The target was Ribonuclease P protein component 4, from Methanococcales.

Its sequence: MKLKKKFLEKSKKVAEERINILMNLAEKESNSGKTERSKNYVLLGKKIAMRMRMPYPKEWKRRICKNCGSFLIYGKNARVRTKAKNYPHVVITCLECNSITRIPIKTAKK

The starting minibinder: SWEAMEEQMGSELQDRIMKYGSERQRDAGFKAELLMMDVMDDPNKRDEAIRKLRELIRKYQDDPEIVSLLNKMIEAIEQ

Backbone model:
Amino acid sequence: MKLKKKFLEKSKKVAEERINILMNLAEKESNSGKTERSKNYVLLGKKIAMRMRMPYPKEWKRRICKNCGSFLIYGKNARVRTKAKNYPHVVITCLECNSITRIPIKTAKK
Amino acid sequence: SWEAMEEQMGSELQDRIMKYGSERQRDAGFKAELLMMDVMDDPNKRDEAIRKLRELIRKYQDDPEIVSLLNKMIEAIEQ
């Protein structure tokens, strides 16, 4: 039903550590071409974050395909292109499902 | 019980297996955790989850650490 407050507080700390472990594993498996294992680790990390009502860590969020759950390894299963016009941005294409993500680039302030 | 399952999900044994375990051990830990979450979301899946956990025990019977983890998960579900 509802989580106990005490257990929820302990579980959030453990959940944060476990999500990081899972994402490192997902990266390792994706680099080794073990796409299904990598997606499984991503799936579990997402389920943990959703259940604990935690935001996904910024360092991992953009390295996961929102469409198919692949852990993106730029140059292997994801293509990255930079568009350097007045508003520079990055175009990331997931080669597993062909979805496209566009991310604005904030140029360094000088 | 729900409380027992939540406690098992946060256990140091589960965390250690996922952090330092072999690839084979991490596979078992992953599958077991998904089964536990299935039961927490839908109690009607309890018997199916226990059956699948027992299948994993047979597959991993040569690994006492994994067998211990899986038995603790079953106990938490049955408690």

Every structure and binding effect I describe was predicted by a model, and none was measured in an experiment.

Our first mutant carried E23K, in the binder's third helix, and I'd call it a predicted loser against the starting design, our reference. The edit reversed a charge. Neither version settled convincingly on the target, so I had no contacts to explain the drop.

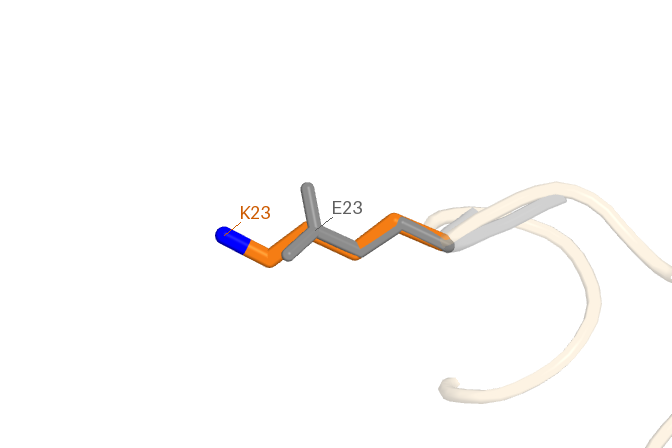
Binder edit E23K, with the old side chain gray and the new one orange; target residues, blue in these close-ups, lie too far away to appear here. These views use one predicted model apiece and draw its polar contacts as dashes; the discussion ignores those that don't recur across predictions.

Swapped into the reference, M37R impaired predicted binding. It put a charged arginine in place of a flexible, oily methionine on helix 3. Losing nonpolar surface may have mattered, though neither complex was modelled reliably.

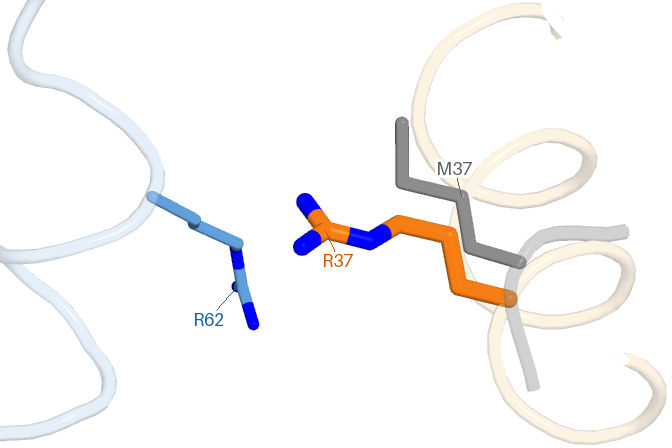
Binder edit M37R, with target residue R62.

Once R26M was introduced on the same helix, the design became a weaker binder in the model. This was the opposite exchange, arginine for methionine. With the binder's placement uncertain before and after, the cause stayed open.

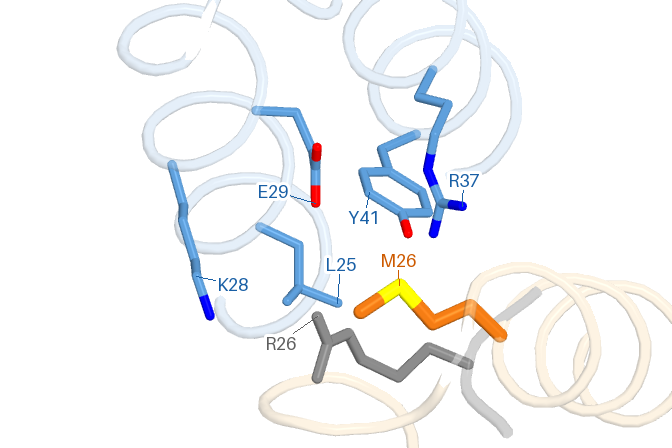
Binder edit R26M, with target residues L25, K28, E29, R37 and Y41.

The mutant with E33Q, also in helix 3, was expected to bind less avidly than the reference. Glutamine kept roughly the shape of glutamate but dropped its charge. That suggested the charge was useful, although I could not yet assign it a partner.

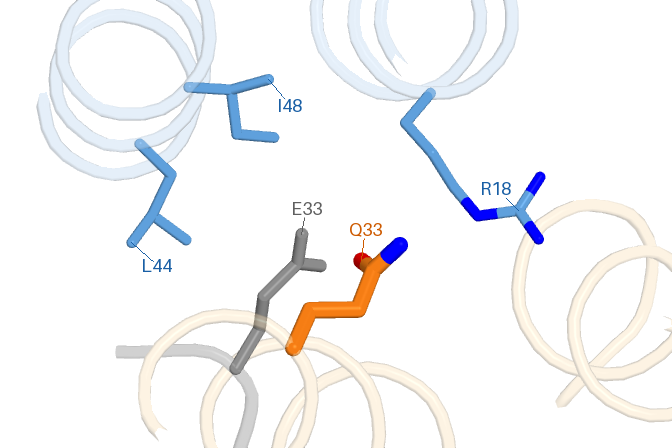
Binder edit E33Q, with target residues R18, L44 and I48.

On helix 2, I'd call K19L a loser for predicted binding. A long, positive side chain became a branched, hydrophobic one, and neither had dependable contacts to tell me why that hurt.

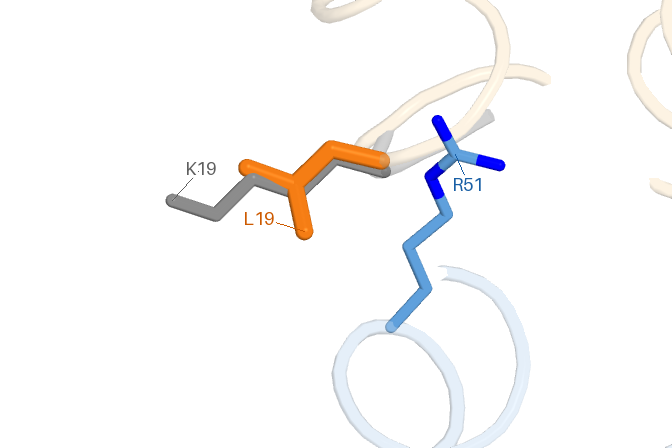
Binder edit K19L, with target residue R51.

Back on helix 3, the E33I edit weakened computed binding, again without a trustworthy pose. A polar and a nonpolar replacement had now both fallen short, which pointed to what they shared: the loss of the carboxylate.

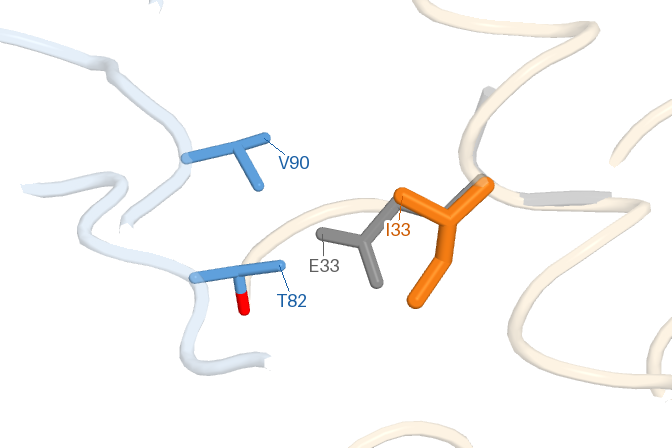
Binder edit E33I, with target residues T82 and V90.

With S11E in its second helix, the binder became weaker by prediction. A small serine gave way to a longer, negative side chain. Size or charge could have been responsible, but the docking was too uncertain to separate them.

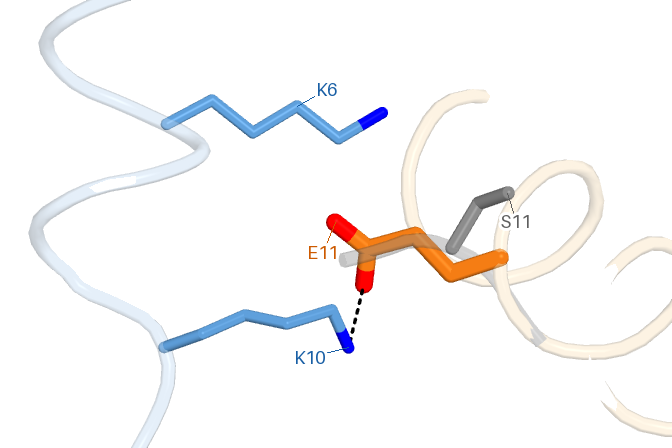
Binder edit S11E, with target residues K6 and K10.

The mutant with W2Q, in helix 1, was predicted to bind about as avidly as the reference. The tryptophan's contacts were unknown, and the glutamine formed no lasting ones with the target. The large ring seemed dispensable in this background, but with nothing gained, the reference kept it.

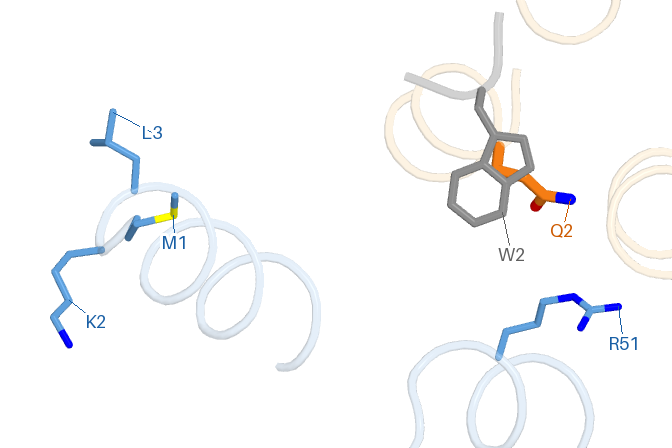
Binder edit W2Q, with target residues M1, K2, L3 and R51.

I'd put F30W, on helix 3, among the predicted losers. The side chain stayed aromatic but grew. Perhaps the bigger ring was harder to accommodate, though I had no credible complex in which to check.

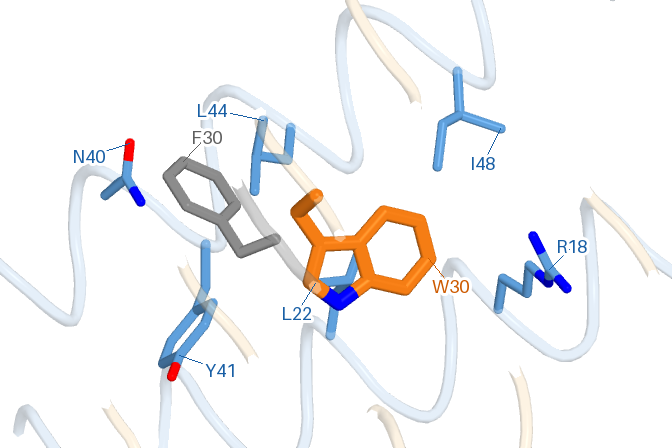
Binder edit F30W, with target residues including N40, Y41 and L44.

Swapped into the reference, M37W left modelled binding essentially unaltered. The methionine had never been firmly placed, whereas the tryptophan rested against the target's I48 and R51. Since arginine had fared worse, I inferred that this helix 3 position preferred nonpolar character and tolerated bulk. The edit was not carried forward.

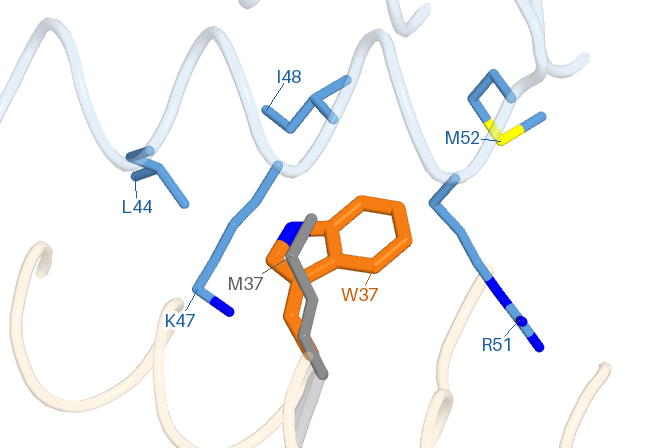
Binder edit M37W, with target residues L44, K47, I48, R51 and M52.

Once F30D was introduced, the binder's predicted grip loosened. Helix 3 lost an aromatic ring and gained a short acid, and the pose remained unresolved. Taken with the tryptophan result, this hinted that both the size and the oiliness of phenylalanine suited the position.

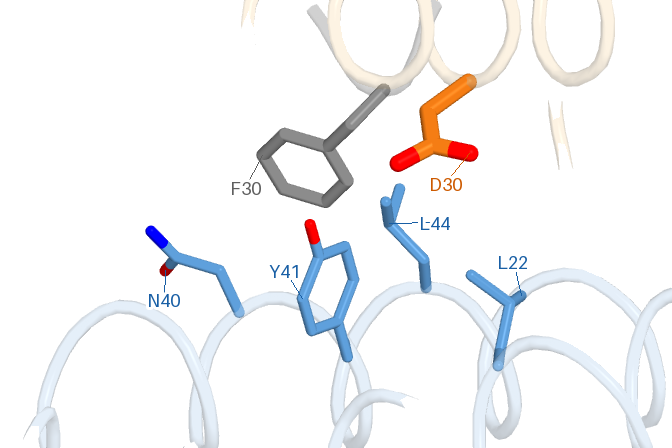
Binder edit F30D, with target residues L22, N40, Y41 and L44.

The mutant with K19H, on helix 2, was computed to bind less avidly than the reference. Histidine is mostly uncharged at neutral pH, so, like leucine, it gave up lysine's charge and reach. Either might have mattered, and no reliable contacts settled the question.

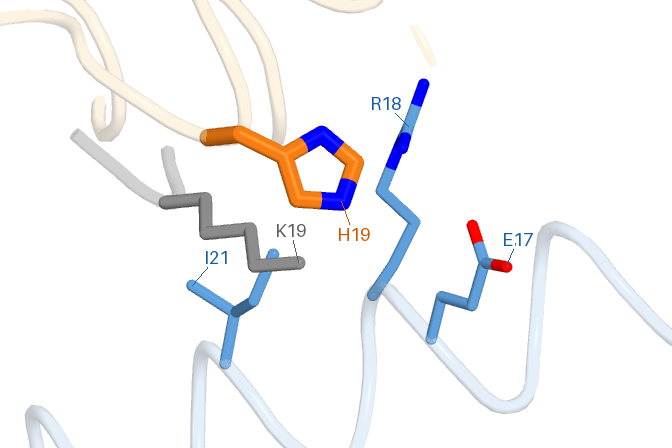
Binder edit K19H, with target residues E17, R18 and I21.

One turn earlier on that helix came D15N, which I'd call a predicted winner by a wide margin. With aspartate, the binder had no well-defined place on the target. With asparagine it had one: the new side chain hydrogen-bonded to the target's R18 and to the backbone of its V14, and lay against R18 and I21.

Why might so small an edit do so much? An amide can donate hydrogen bonds as well as accept them, while a carboxylate only accepts and is costly to bury. Removing the charge may also have eased repulsion from the target's nearby E17. This mutant became the reference.

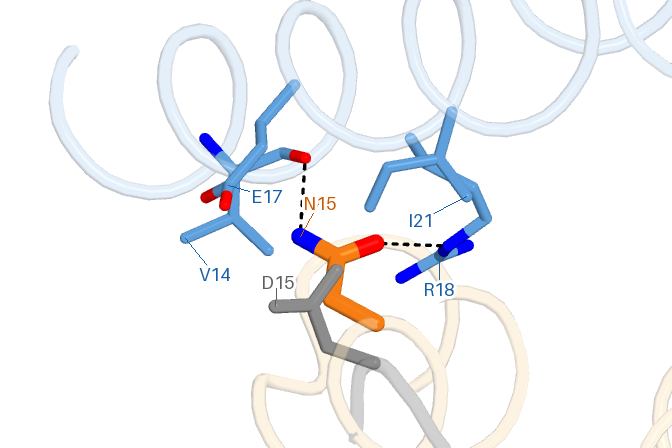
Binder edit D15N, with target residues V14, E17, R18 and I21.

Swapped into that new reference, D41Q severely impaired predicted binding. The aspartate, on helix 3, had formed salt bridges with the target's K47 and R51. With glutamine, the model could no longer place the binder with confidence. I took that to mean the charge pairing anchored this end of the helix in a way a neutral amide could not.

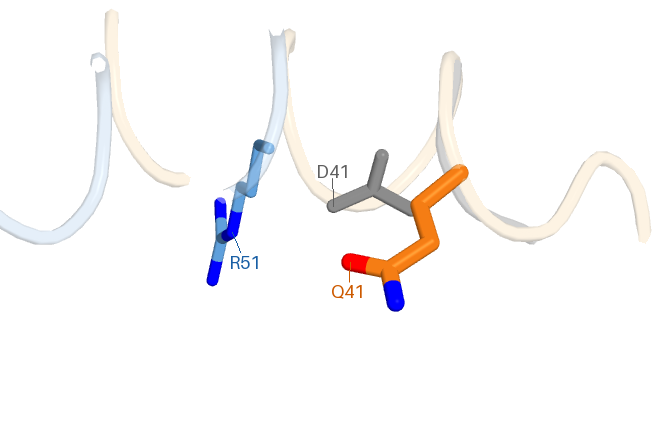
Binder edit D41Q, with target residue R51.

Once S11R was introduced on helix 2, the design became a weaker binder in the model. The serine had made a backbone hydrogen bond with the target's R18, and the arginine leaned on the target's V14 instead. Elsewhere, binder R26 gained a salt bridge to target E29, but binder M9 lost its backbone hydrogen bond to R18 and its packing against target I48 and R51. Long side chains of both charges had now done worse here, so serine's small size probably mattered.

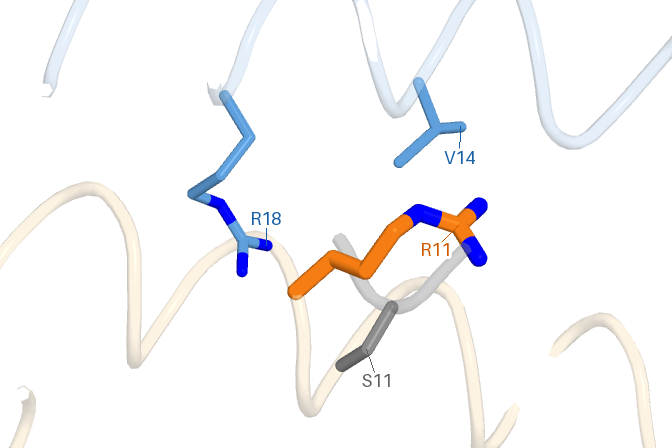
Binder edit S11R, with target residues V14 and R18.

The mutant with E6W, in helix 1, was expected to bind more avidly than the reference. The glutamate had made no persistent contact. The tryptophan hydrogen-bonded to the target's S11 and nestled against that residue, V14, A15 and M52. An indole plausibly suited this mostly nonpolar patch, offering a broad face and one hydrogen-bond donor.

Other contacts shifted too. Binder E3 met target F7, binder R26 paired with target E29, and binder M40 made a backbone hydrogen bond with target R51, while binder M9 let go of target I48, R51 and M52. The edit joined D15N in the reference.

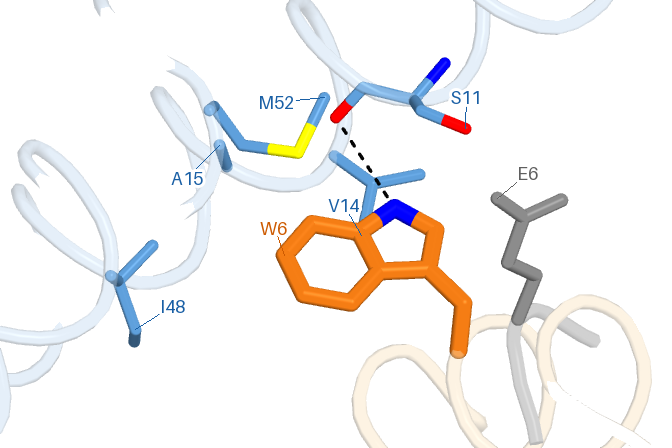
Binder edit E6W, with target residues S11, V14, A15, I48 and M52.

I'd call G10P, in the loop between the binder's first two helices, a winner for predicted binding. The glycine had only grazed the target's V14 and R18, and the proline held no consistent contact, so the benefit was probably indirect. Binder E7 now rested on target F7, and binder S11 gained backbone and side-chain hydrogen bonding with target R18, as binder M9 lost its backbone bond to that arginine. Proline restricts the backbone and may have steadied the loop in a useful shape. This edit was kept as well.

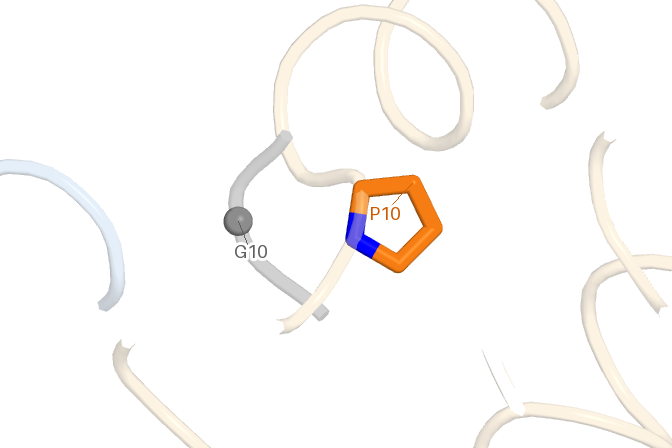
Binder edit G10P, with no target residue near enough to be drawn.

The best design overall combined E6W, G10P and D15N, and it was predicted to bind far better than the start, with a confidently modelled interface.

Its sequence: SWEAMWEQMPSELQNRIMKYGSERQRDAGFKAELLMMDVMDDPNKRDEAIRKLRELIRKYQDDPEIVSLLNKMIEAIEQ

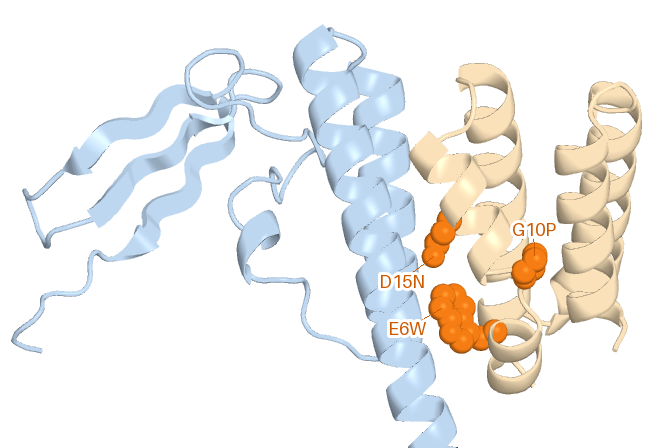
The whole final complex, with the target pale blue, the binder pale orange and the side chains that differ from the start as orange spheres.

So what did this target want from a binder? On helix 1, the predictions favored a large aromatic at position 6, covering the target's F7, S11, V14, A15, I48 and M52, followed by a proline in the loop at 10. Around the target's R18, they favored compact, neutral hydrogen-bonding residues: serine at binder position 11 and, above all, asparagine at 15, which in the final model bonded to target E17 and R18 and touched I21.

On helix 3, they favored acids facing the target's basic side chains. In the final complex, binder E23 paired with target K34 and R37, binder E33 with target R18, and binder D41 with target R51, which likely explained why edits at those positions did poorly. Between the acids, the preference was for nonpolar packing: phenylalanine at 30 against the target's N40, Y41 and L44, and methionine or tryptophan at 37 against its I48 and R51.

The predictions argued against neutralizing or reversing those acids, leaving an acid at binder position 6 or 15, putting a long charged residue at 11 or arginine at 37, and making 30 bulkier or acidic. They also favored keeping the binder's R26, which lay against target L25, and its K19, although no contact explained that lysine's value.